Designing a helical binder for a MarR family regulator

A largely oily protein surface bordered by charges poses two problems at once: a binder must cover the hydrocarbon closely, yet leave no charged group stranded away from water or a partner. Such a surface was the target here, on a MarR family transcriptional regulator from Phyllobacteriaceae.

Target sequence: MSDDSDDPVTDFIEMMGVRFQEQNMPRIAGRLFGLILIEPGPLSFAELAERLQVSRGSVSTNARMLVDLGYIERIGKPGDRHDHYHLAPGGLASVFRKQVKRLRWADGFYRSIEARLPAHRHQSKQRLMEIATFTLKAAEALERSLAEAEELLTQAEKSDAS

The starting binder, an 87-residue miniprotein with three helices, was: GDDDDDVRDAFRRIFDRFKFPVFLLFAFLLPHVDDEDRREFIRRFMKRFSRATRDPADIFENPDDLFDPFADLFRDFLDDLREKRRR

All structures and binding outcomes below were predictions, with no affinity measurements behind them. Every change was made in the binder and judged against the best design so far.

The first design carried S50D, in helix 2, and was predicted to be tolerated. Neither serine nor aspartate made lasting contact with the target, so the added charge probably stayed in water. The starting design was retained.

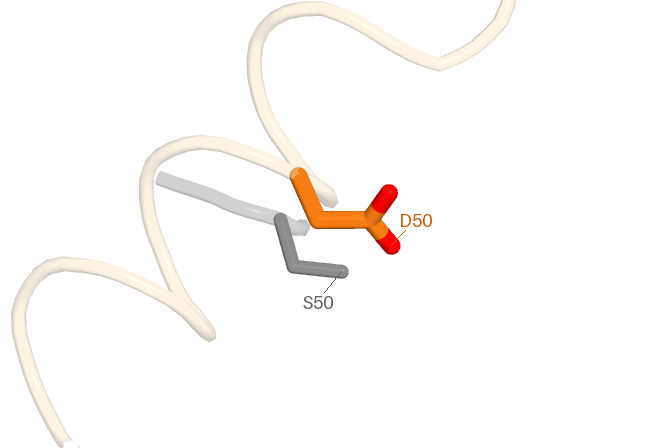
S50D, with no target residue near enough to draw; close-ups show old side chains in gray, new ones in orange and target residues in blue. These views use one predicted model apiece and draw its polar contacts as dashes; the discussion ignores those that don't recur across predictions.

With F11H and F20V, both in helix 1, predicted affinity fell. Histidine kept contact with target I131 but lost F134. The binder's F20 had reached target R19, F20, Q23, Y71 and Q99, whereas valine reached only Q23. Losing that broad aromatic cover was a plausible cause, though the changes were not tested separately. Both were dropped.

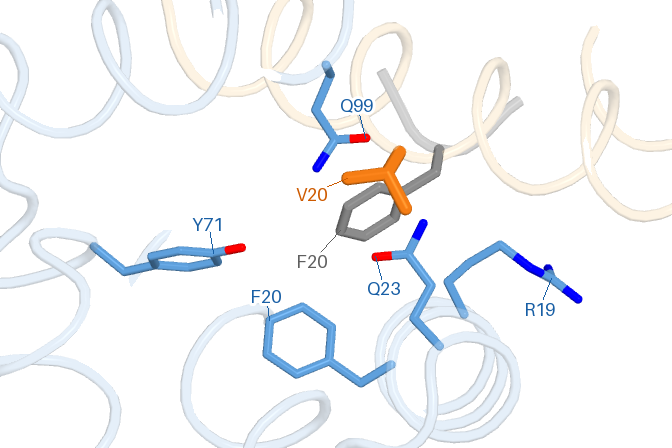
F20V beside target R19, F20, Q23, Y71 and Q99.

R85K, in helix 3, left predicted affinity about level and was not kept. Lysine preserved the positive charge and rested against target A156, as arginine had.

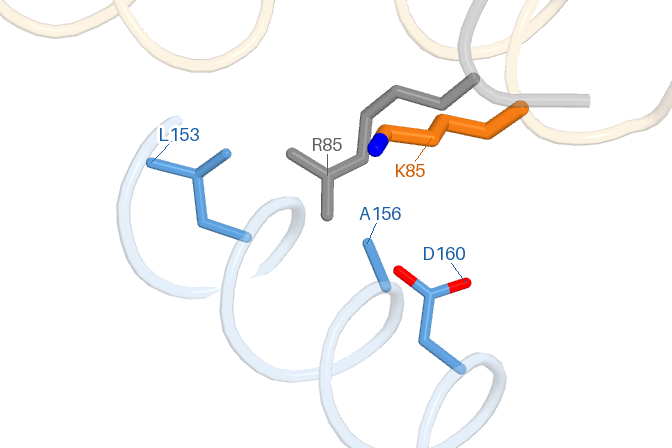
R85K with target L153, A156 and D160.

R43Q, in helix 2, was predicted to be tolerated. Glutamine lay against target P8 just as arginine did, suggesting that this contact needed no charge. Arginine stayed.

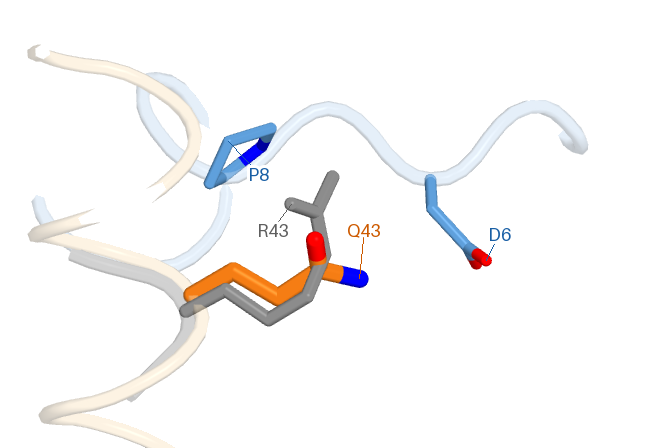
R43Q near target D6 and P8.

Combining F11A in helix 1 with A71E in helix 3 had little predicted effect. Alanine gave up the ring's contact with target I131 and only grazed F134. Glutamate, at a position previously out of contact, met target A141 and formed a salt bridge with R144. A loss may have offset a gain, or both may have mattered little. The pair was set aside.

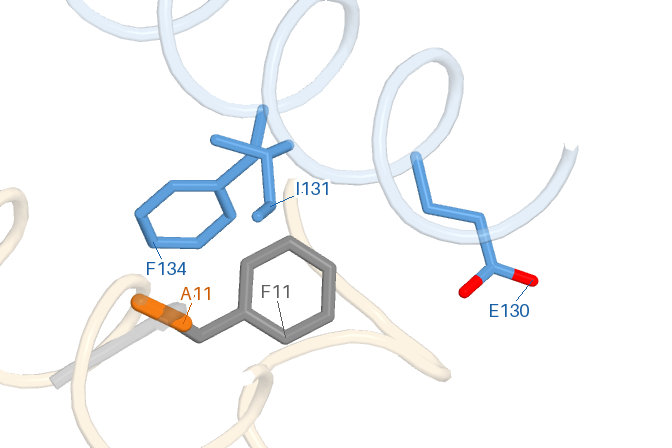
F11A opposite target E130, I131 and F134.

The design with V7L and P21N, both in helix 1, was expected to be a stronger binder. Leucine kept valine's contact with target R127 and extended to I131. Asparagine touched target F96, Q99 and L142, as proline had, but restored the backbone NH that proline lacks, possibly easing the helix. Nearby, binder D16 and R17 gained hydrogen bonds to target Q23 and Q99, respectively. Neither change could be credited alone, and together they gave the best design so far.

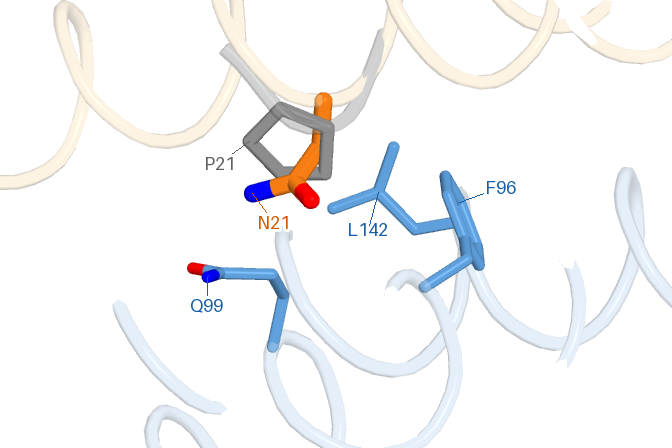
P21N among target F96, Q99 and L142.

R17N with L25I, again in helix 1, left predicted affinity essentially unchanged. Asparagine kept the hydrogen bond to target Q23, lost the contacts with Q99 and L103, and removed a positive charge from beside R102. Isoleucine retained target F96 and exchanged S145 and L146 for L92. These trades may have balanced, and neither change was adopted.

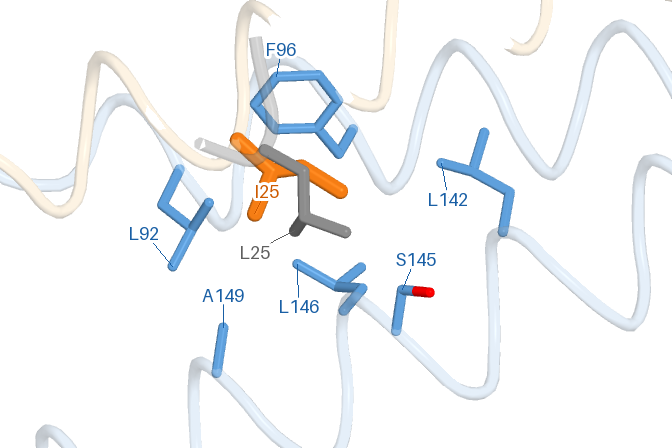
L25I with target L92, F96, L142, S145, L146 and A149.

The predicted effect of L25M alone was positive. Methionine kept leucine's contacts with target F96, S145 and L146 and added L92 and L142. Its long, flexible chain apparently spanned this nonpolar hollow better than branched leucine or isoleucine. Binder F28 also left target L153 and met F33 and Y71. This became the best design so far.

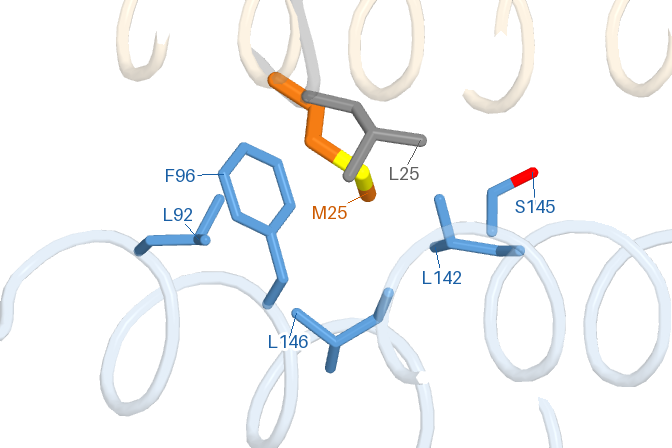
L25M among target L92, F96, L142, S145 and L146.

F28M, further along helix 1, was predicted to be damaging. The ring had sat among target F33, Y71, L87, G91, L92 and F96. Methionine kept only L92 and lay instead against L146, A149 and L153. A flexible chain was probably a poor substitute for a flat ring among aromatic neighbors, and phenylalanine was retained.

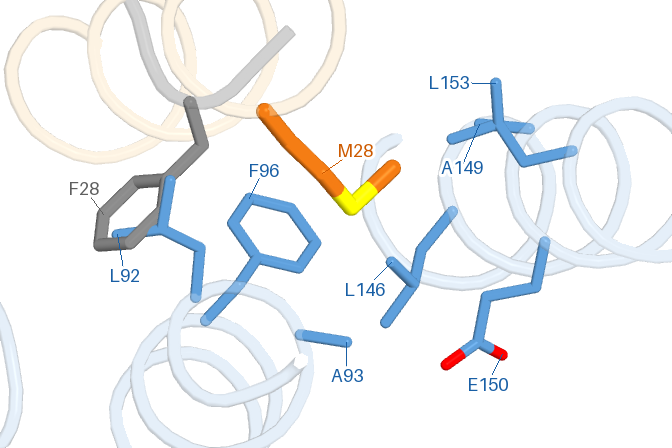
F28M with target L92, A93, F96, L146, A149, E150 and L153.

Predicted affinity rose with R38K in helix 2 and A71E in helix 3. Lysine lost arginine's hydrogen bond to the backbone of target I38 and only brushed L37 and I38. Where alanine had scarcely reached target S145, glutamate again contacted A141 and paired with R144. That salt bridge was the more obvious gain, but A71E was never tested alone. Both changes were carried forward.

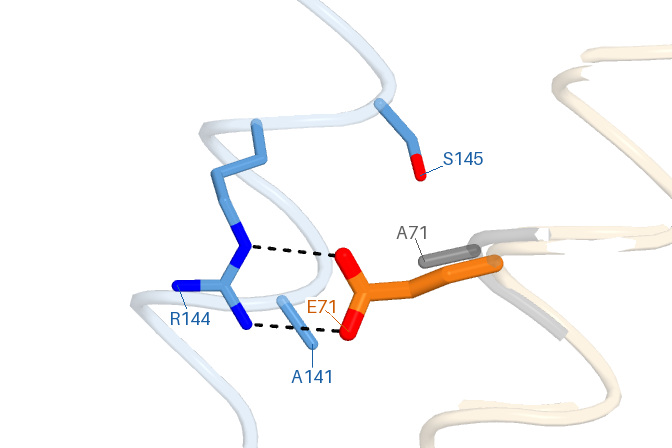
A71E beside target A141, R144 and S145.

D64R and F67L, in helix 3, were together predicted to be tolerated. The charge reversal removed a salt bridge to target K137, while leucine kept the ring's contacts with F134, K137 and A138 but lost A141. A new salt bridge between binder D3 and target R121 may have compensated. The best design so far stood.

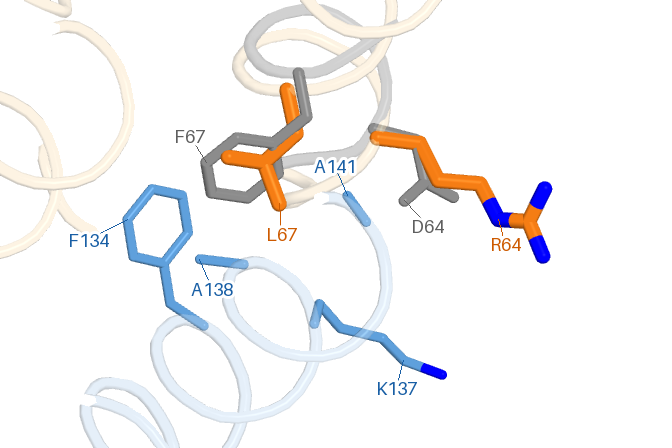
F67L and D64R with target F134, K137, A138 and A141.

For L24I in helix 1 with I42E in helix 2, the predicted effect was negative. Isoleucine at 24 met target F33, Y71 and F96, as leucine had. At 42, however, glutamate lost target F12 and only skimmed P8 and I38, and binder R39 and R43 lost their contacts with target V9 and P8. A charge on this oily patch was the likelier culprit, though unproven. Both changes were discarded.

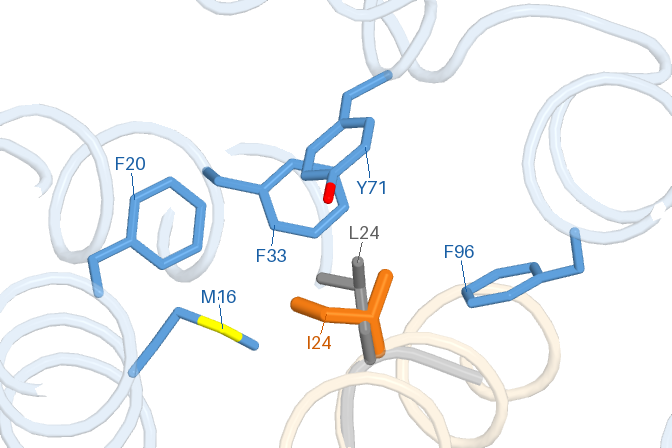
L24I among target M16, F20, F33, Y71 and F96.

The design bearing F28W in helix 1 and K38V in helix 2 was expected to be a weaker binder and was not kept. Tryptophan retained target G91, L92 and F96 but left F33, Y71 and L87 for A93, L146, A149 and L153. Valine lost lysine's faint contacts. Both replacements tried at 28 thus abandoned target F33 and Y71, suggesting that phenylalanine fitted best there, although K38V may have contributed.

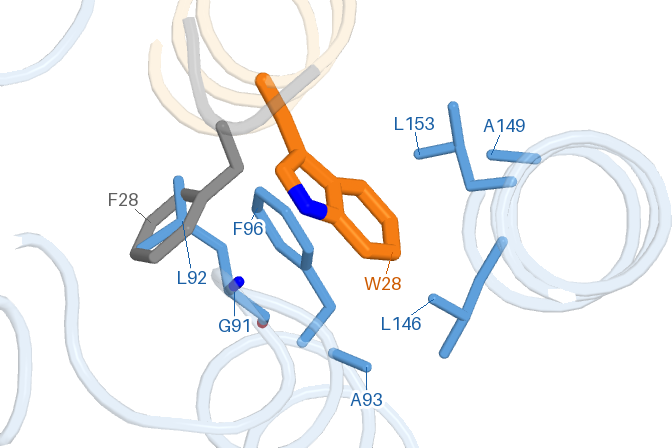
F28W with target G91, L92, A93, F96, L146, A149 and L153.

With A27E and L30D, in helix 1, predicted affinity fell sharply. Both original residues had touched target F12, and leucine also met I38. Glutamate instead formed a salt bridge with target R19, while aspartate made no lasting contact. The new ion pair apparently could not repay the cost of placing carboxylates where nonpolar groups had fitted. Neither change was kept.

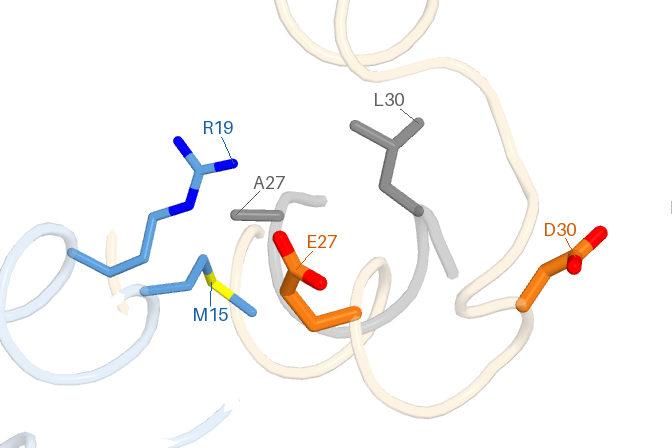
A27E and L30D with target M15 and R19, the old binder overlaid on the new pose.

F11A in helix 1, paired with I59P in the loop before helix 3, was predicted to be advantageous. Alanine kept target F134 but gave up E130 and I131, which binder F60 now contacted. Proline touched target F134, as isoleucine had. Removing one ring may have made room for another, with proline perhaps steadying the loop. Since F11A had brought no gain in its earlier pairing, its benefit could depend on context. Both changes were retained.

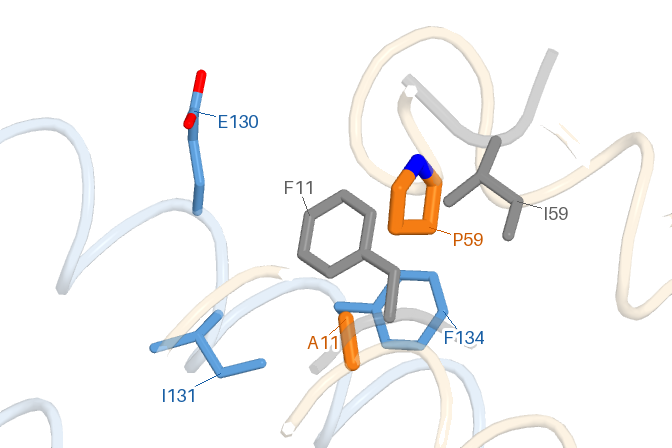
F11A and I59P with target E130, I131 and F134.

This design was the best overall, combining V7L, F11A, P21N, L25M, R38K, I59P and A71E. It was expected to be a far stronger binder than the starting design, and its interface was modelled with confidence.

Final sequence: GDDDDDLRDAARRIFDRFKFNVFLMFAFLLPHVDDEDKREFIRRFMKRFSRATRDPADPFENPDDLFDPFEDLFRDFLDDLREKRRR

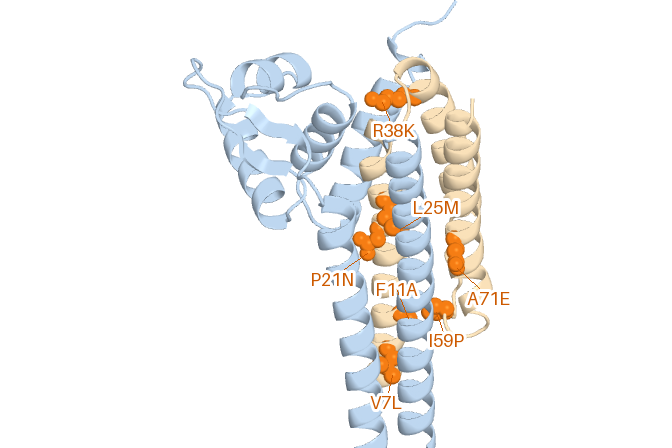
The final complex, with the target pale blue, the binder pale orange and side chains that differ from the start as orange spheres.

For this target, the predictions favored a nonpolar core carried by binder helix 1: methionine at 25 between target L92, F96, L142 and L146, phenylalanine at 28 against target F33 and Y71, and probably an aromatic ring at 20 near target R19 and Q23. Binder F18, F23 and L24 also lay in this core. Around target I131 and F134, they favored the combination of binder L7, a small residue at 11, and the loop's P59 and F60.

Charge seemed best placed at the rim, as with binder E71 opposite target R144, while positions 43, 50 and 85 accepted the polar replacements tried. The predictions argued against methionine or tryptophan at 28 and against acidic residues at 27, 30 and 42, where nonpolar side chains covered target F12, although all of these except methionine were tested only in pairs.